User: The target is the PilT protein domain protein from Deinococcus.

Target sequence: MLPMTLPTRCVLDASSLLSYVLNKEGASSVAELLENSAMHAVTWTEMLTQLSRRSDVHEPDLVAARLKKVIRIDVGHEHDAELAGRLAALGPQSGLSLGDRYALAMAARLDVPVVTAHSHWAALDLSTLPGSLRIHSIR

Starting minibinder: MTPEEREKDEKFIEILDGIESELDGIAEEFPGNKEINKRVGDLFSGVSEALNADRVDEDLFDKVKNLFEELKEVVARARAAR

A model of the two together, with the target as the first chain:
């Protein structure tokens, strides 16, 4: 019911948020970006899958609930699906999961950076997406 | 999952995390190498698929490990050529 009152600052992929949860390299950088951050619901599904599988994640349901208090899970827009579909042209060697494509698509639509732990994203040809998408690698 | 299955899955995840970390380092070391970039991307896709499954598919895991060993040989040759 409550309206969104603050603009989205960045979009997180699963790798960046998992680095924060597991206190891996880049965790402090992610911590500084959490305020007004968002994650696409498709990406969140992948995040939940990893939280539930990892024995080094204590109480994954509680972790997920805490994360939702500081990041916004965004169901997105139908245009995100169109943009994510365009990224299939990169092929499997892009290394992009479905959740990654939605994170990139949403960040492009919102005109905000995408935050990732994957340095190879900087070399991707993202010309099929609108604008000049900014990629922030935490490593 | 049985305790045995859980222990096996944990070991697979640990190995996959290690591979993922090494892939990031290799990508940074060889940003313009087309063969290495292609192999790194394929491996990121395989690691991502394995980590996002409900449980580790042993065939996929073995495939990822084999591809990673092949990548290490390619990287070793690239380093020697510098």
């Amino acid at each position: 019911m409550l309206p969104m009152t603050l603009p989205t600052r960045c979009v997180l992929d699963a790798s960046s948020l998992l680095s924060y949860v597991l206190n891996k390299e880049g965790a402090s950088s992610v911590a500084e970006l959490l305020e007004n951050s968002a994650m696409h619901a498709v990406t969140w599904t992948e995040m939940l899958t990893q939280l539930s599988r990892r024995s080094d994640v204590h109480e994954p349901d509680l972790v997920a609930a805490r994360l939702k208090k500081v990041i916004r899970i965004d169901v997105g827009h139908e245009h995100d699906a169109e943009l994510a579909g365009r990224l299939a042209a990169l092929g499997p060697q892009s290394g992009l999961s479905l959740g990654d494509r939605y994170a990139l698509a949403m960040a492009a639509r919102l005109d905000v950076p995408v935050v990732t732990a994957h340095s190879h994203w900087a070399a991707l040809d993202l010309s099929t997406l609108p604008g000049s998408l900014r990629i922030h690698s935490i490593r | 999952m049985t305790p045995e299955e859980r222990e096996k899955d944990e070991k697979f995840i640990e190995i996959l995390d290690g591979i993922e970390s090494e892939l990031d380092g290799i990508a940074e070391e060889f940003p313009g190498n087309k063969e290495i970039n292609k192999r790194v991307g394929d491996l990121f896709s395989g690691v991502s698929e394995a980590l996002n499954a409900d449980r580790v598919d042993e065939d996929l895991f073995d495939k990822v490990k084999n591809l990673f060993e092949e990548l290490k040989e390619v990287v070793a040759r690239a380093r020697a050529a510098r």

Reply: All structures here are computed, and every statement about binding is a prediction from a modeled interface rather than a measurement.

User: The first round changes the binder's N to Q at position 37, in helix 2. What happens?

Reply: It is expected to make little difference, so the starting design remains the template, the best so far. N37 only grazes the target's Q93, and the longer amide finds no lasting partner.

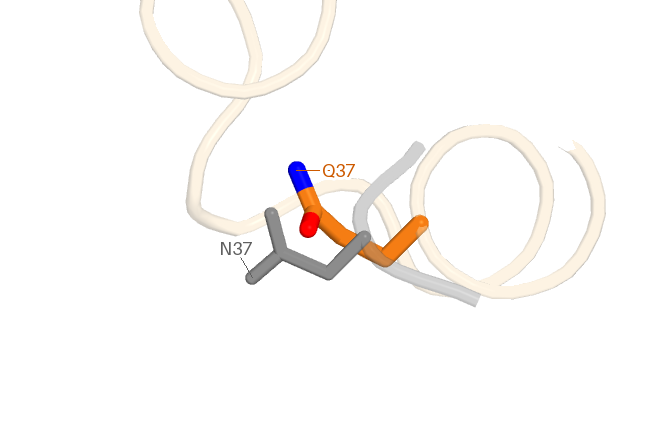
N to Q at position 37, old side chain gray and new orange, with no target residue (blue in these close-ups) near enough to draw. Only one of the repeated predictions is pictured each time, with dashes for its possible hydrogen bonds; only those that persist from model to model count as bonds in the text.

User: What about F to T at position 44, also in helix 2?

Reply: That is expected to hurt, and is dropped. F44 rests against the target's H120, a contact that small, polar threonine probably cannot replace. The variant's placement is uncertain, so its own contacts are unknown.

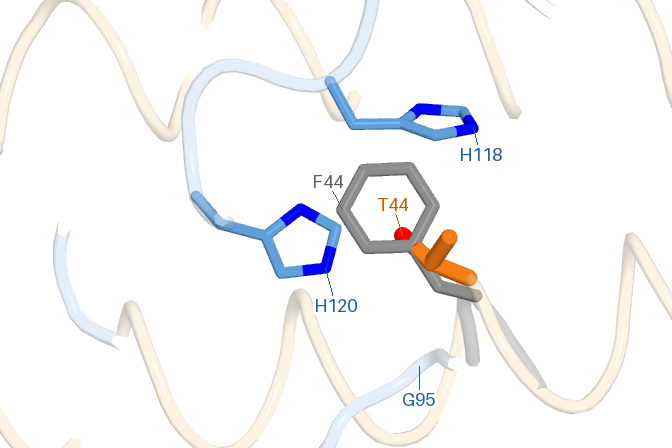
F to T at position 44, with target G95, H118 and H120.

User: And E to V at position 20, in helix 1?

Reply: This is expected to hurt, so E20 stays. Glutamate lies against the target's H118, which short, branched valine may not reach, though no reliable bound structure emerges to confirm that.

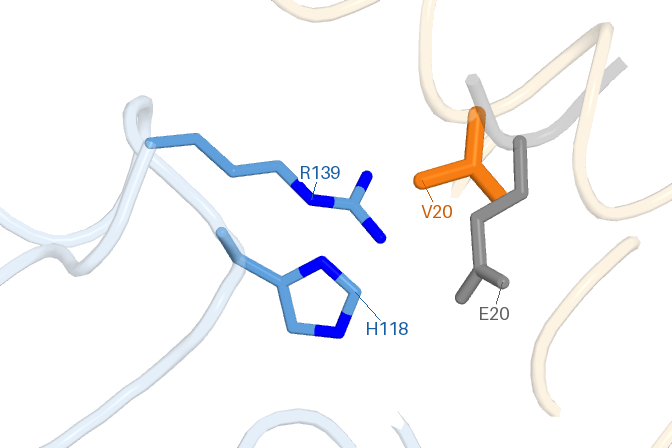
E to V at position 20, with target H118 and R139.

User: How does G to Y at position 41 fare?

Reply: It is expected to hurt and is discarded. G41, in helix 2, skims the target's P92, Q93 and G95. A tyrosine ring may not fit so near that backbone, but how this variant sits is unresolved.

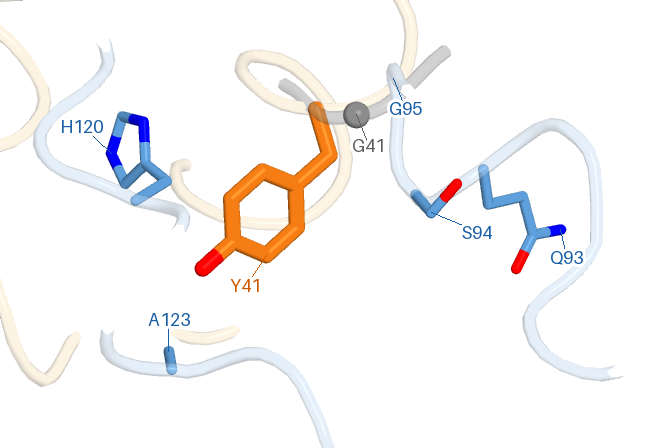
G to Y at position 41, with target Q93, S94, G95 and H120.

User: What does L to D at position 51 do?

Reply: The change is expected to hurt, so leucine stays. L51, late in helix 2, hydrogen-bonds through its backbone to the target's R53. Aspartate has the same backbone atoms, so that bond doesn't explain the result, and the variant's binding geometry is in doubt.

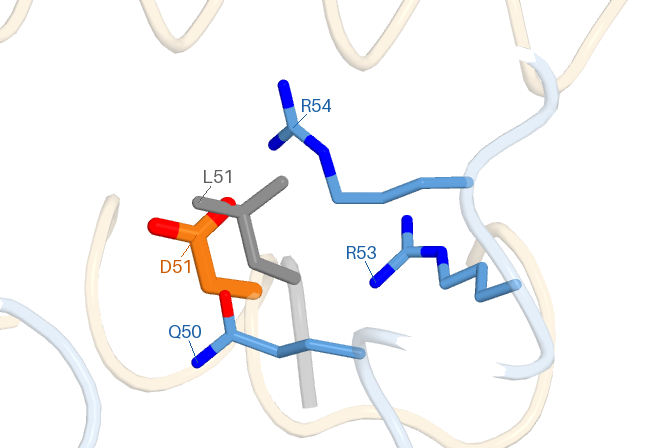
L to D at position 51, with target Q50, R53 and R54.

User: Next is K to N at position 38, in helix 2.

Reply: This is expected to help, and becomes the template. Lysine hardly reaches the target's Q93, whereas asparagine settles against it, perhaps because a compact amide suits this neutral, polar neighbor. The binder also gains a salt bridge from E28 to target R139 and a hydrogen bond from D42 to the target's Q93 backbone.

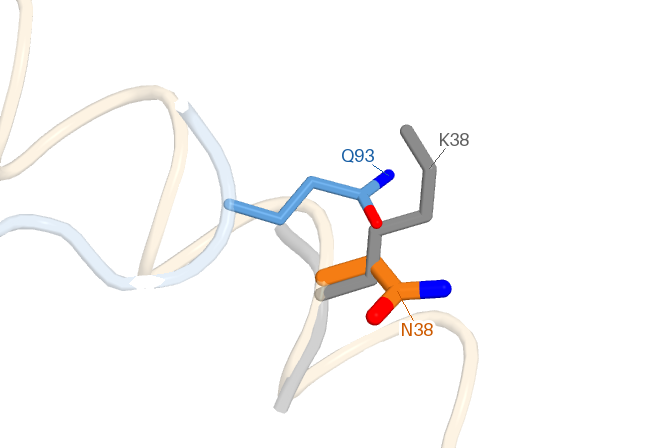
K to N at position 38, with target Q93.

User: What about D to L at position 42, one turn along?

Reply: Leucine is expected to help and is carried forward. It gives up aspartate's hydrogen bond to the target's Q93 backbone but lies against both P92 and Q93. Covering proline's nonpolar ring with an uncharged side chain probably outweighs the lost bond.

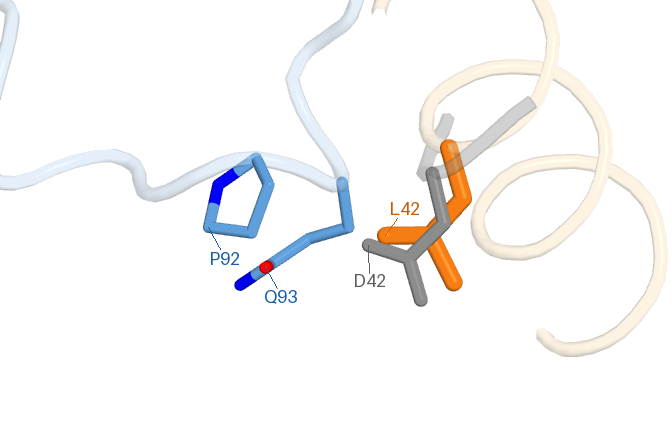
D to L at position 42, with target P92 and Q93.

User: And E to Q at position 10, in helix 1?

Reply: It is expected to help, and joins the template. In the preceding template, E10 simply leans on the target's S55. Glutamine keeps that contact and adds a hydrogen bond to the S55 backbone, plausibly because its amide can donate hydrogen bonds, which a carboxylate cannot.

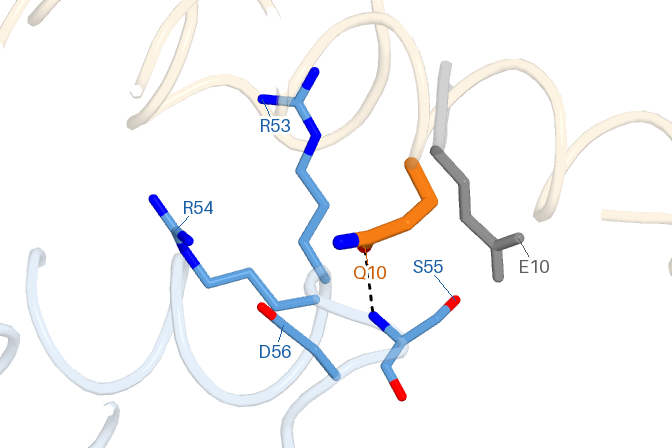
E to Q at position 10, with target R53, R54, S55 and D56.

User: How about D to F at position 24, in the same helix?

Reply: This change is expected to help and is kept. D24 forms a salt bridge with the target's R139 and a backbone hydrogen bond with S119. Phenylalanine loses both but spreads across A117, H118 and R139, suggesting that this patch favors a broad ring over a charge. The binder's E28 still pairs with R139, though it now sits near the target's like-charged E25, and the binder's E20 leaves H118.

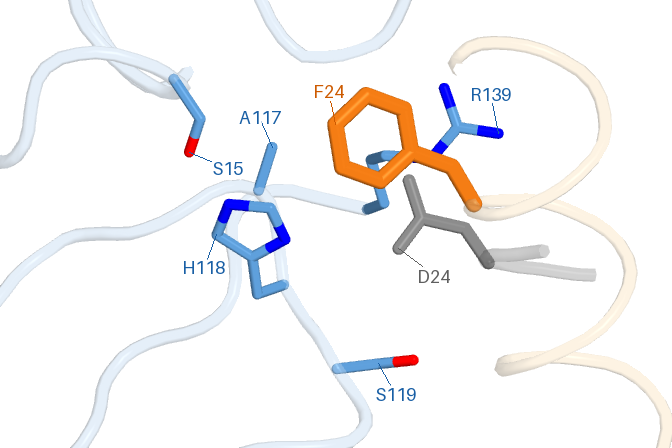
D to F at position 24, with target A117, H118, S119 and R139.

User: What comes of N to Q at position 52, at the end of helix 2?

Reply: The expected effect is neutral, so the template stands. N52 touches the target's E46, while glutamine also reaches T49 and hydrogen-bonds to the E46 backbone. The binder's L51 loses contact with target Q50, which may cancel the gain.

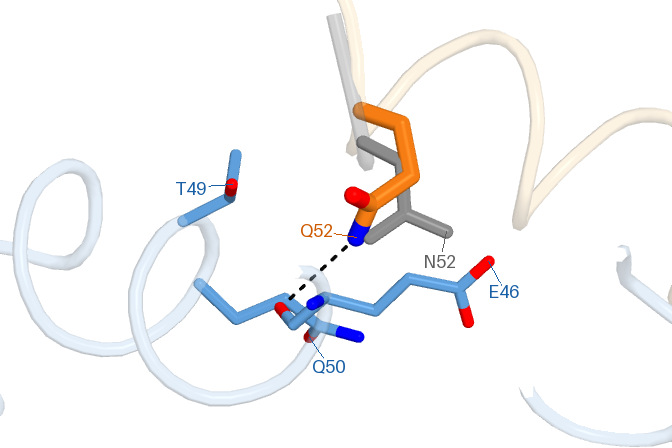
N to Q at position 52, with target E46, T49 and Q50.

User: And F to G at position 44?

Reply: That is expected to hurt badly, and F44 stays. Its ring now lies against the target's H118 and H120, while glycine holds no stable contact. The binder's V40 meets H120 instead, apparently without compensating. Together with the threonine result, this suggests the histidines need a large side chain opposite them.

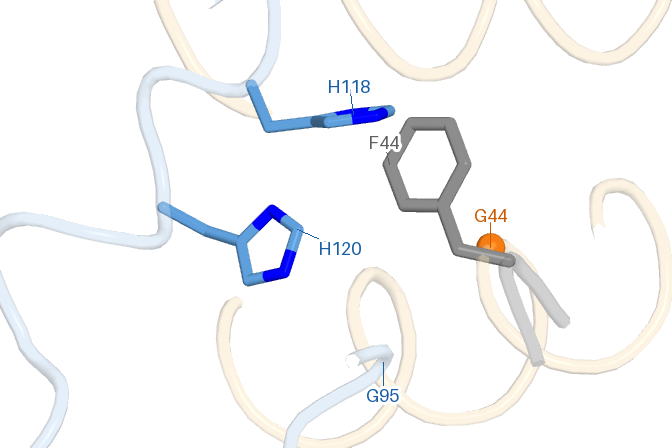
F to G at position 44, with target G95, H118 and H120.

User: What about E to D at position 28, in helix 1?

Reply: No real change is expected, so E28 remains. Both acids form a salt bridge with the target's R139, and both sit near its negative E25. Aspartate adds a hydrogen bond to target S119 without apparent benefit, so charge may matter more than length.

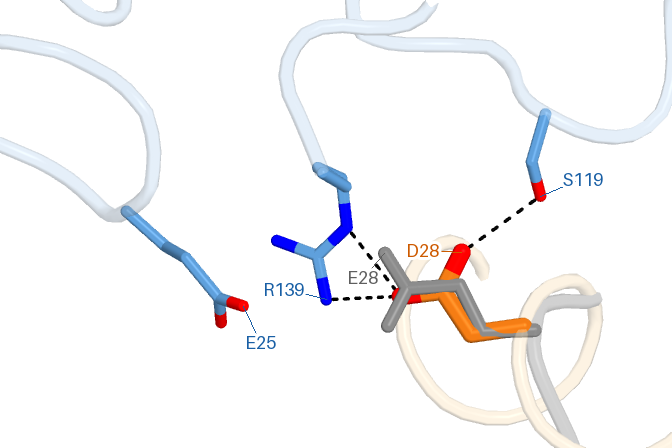
E to D at position 28, with target E25, S119 and R139.

User: How does the neighboring A to M at position 27 do?

Reply: It is expected to hurt considerably and is set aside. Alanine just brushes the target's S119 and H120. Methionine presses against H120, but the binder's E28 fits less closely against target R139, and its G41 loses a backbone hydrogen bond to target G95. Despite new contacts elsewhere, the bulk seems to unseat the binder here.

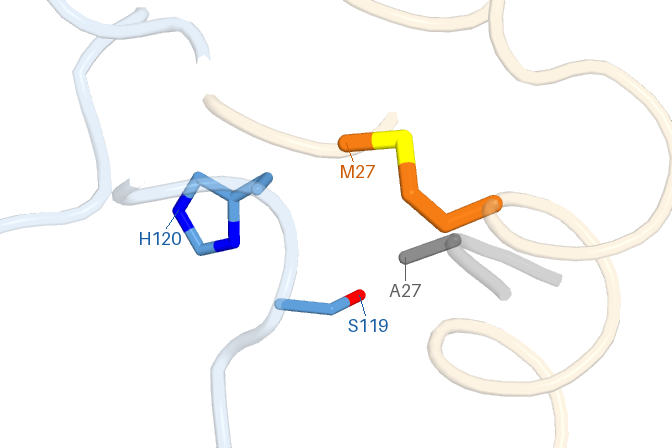
A to M at position 27, with target S119 and H120.

User: And I to V at position 13, in helix 1?

Reply: Predicted binding holds about level, and I13 stays. Isoleucine rests on the target's R53, while the shorter valine only skirts R53 and R54. That close fit appears dispensable.

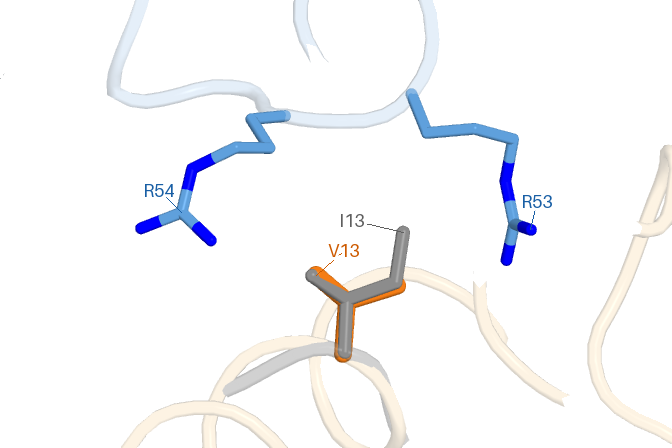
I to V at position 13, with target R53 and R54.

User: What does S to R at position 45, in helix 2, bring?

Reply: It is expected neither to help nor to hurt, leaving the template unchanged. Serine hydrogen-bonds to the target's P92 backbone, whereas arginine lies along P92 and G95. The binder's G41 also loses its bond to G95, so the wider contact may only offset the lost bonds.

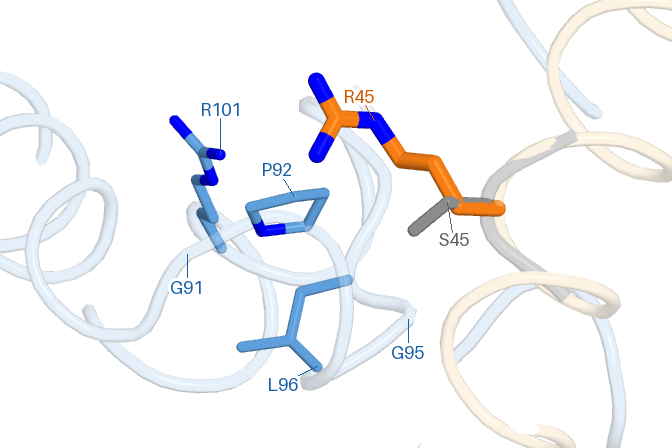
S to R at position 45, with target P92, G95 and R101.

User: What about A to P at position 27?

Reply: Proline is expected to hurt, so alanine remains. The light contact with the target's S119 and H120 disappears, and the binder's Q10 loses a hydrogen bond to target S55. Proline lacks the backbone NH a helix uses and may distort helix 1. Given methionine's result too, this position seems to need something small and helix-friendly.

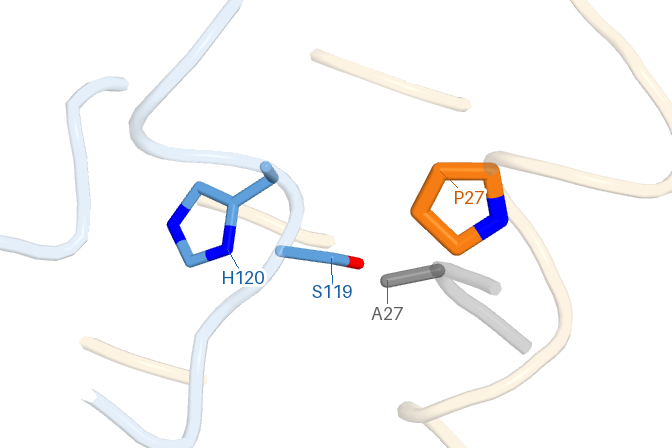
A to P at position 27, with target S119 and H120.

User: And L to H at position 42?

Reply: This is expected to be an even trade, so leucine stays. Histidine covers the target's P92 and Q93 just as leucine does. The site seems to accept either of these bulkier, largely uncharged side chains in place of aspartate.

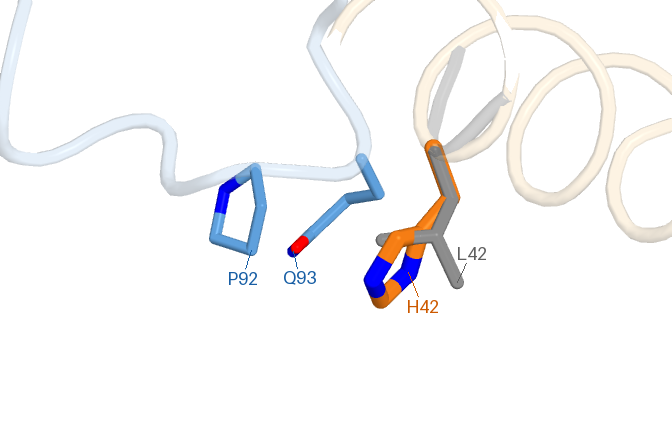
L to H at position 42, with target P92 and Q93.

User: Which design is best overall?

Reply: It carries K to N at position 38, D to L at position 42, E to Q at position 10 and D to F at position 24. Its predicted binding is far better than the starting design's, with a confidently modeled interface.

Final sequence: MTPEEREKDQKFIEILDGIESELFGIAEEFPGNKEINNRVGLLFSGVSEALNADRVDEDLFDKVKNLFEELKEVVARARAAR

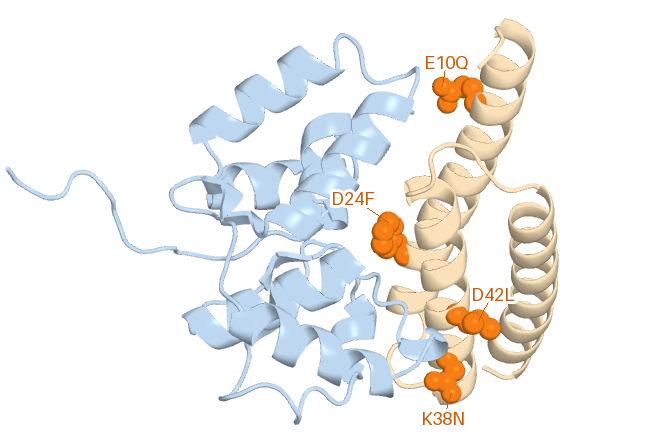
The final complex, target pale blue and binder pale orange, with side chains that differ from the start as orange spheres.

User: What does this target want from a binder?

Reply: The predictions favor aromatic rings on the target's histidine patch: binder F24 against A117, H118 and R139, and binder F44 against H118 and H120. Along the target's P92 to G95, they favor a compact amide at binder position 38, leucine or histidine at 42, and glycine at 41, whose backbone bonds to G95.

They also favor glutamine at binder position 10 for the target's S55. Either acid serves at 28, opposite target R139. The binder's D9 forms a salt bridge with target R53, its D17 pairs with K24 and R54, and the backbones of its A50, L51 and A53 hold R53, though D9, D17, A50 and A53 go untested.

Binder positions 13, 37, 45 and 52 tolerate the alternatives tried. The predictions disfavor shrinking F44, bulk at 27 or 41 and proline at 27, along with valine at 20 and aspartate at 51, where the reasons are less clear.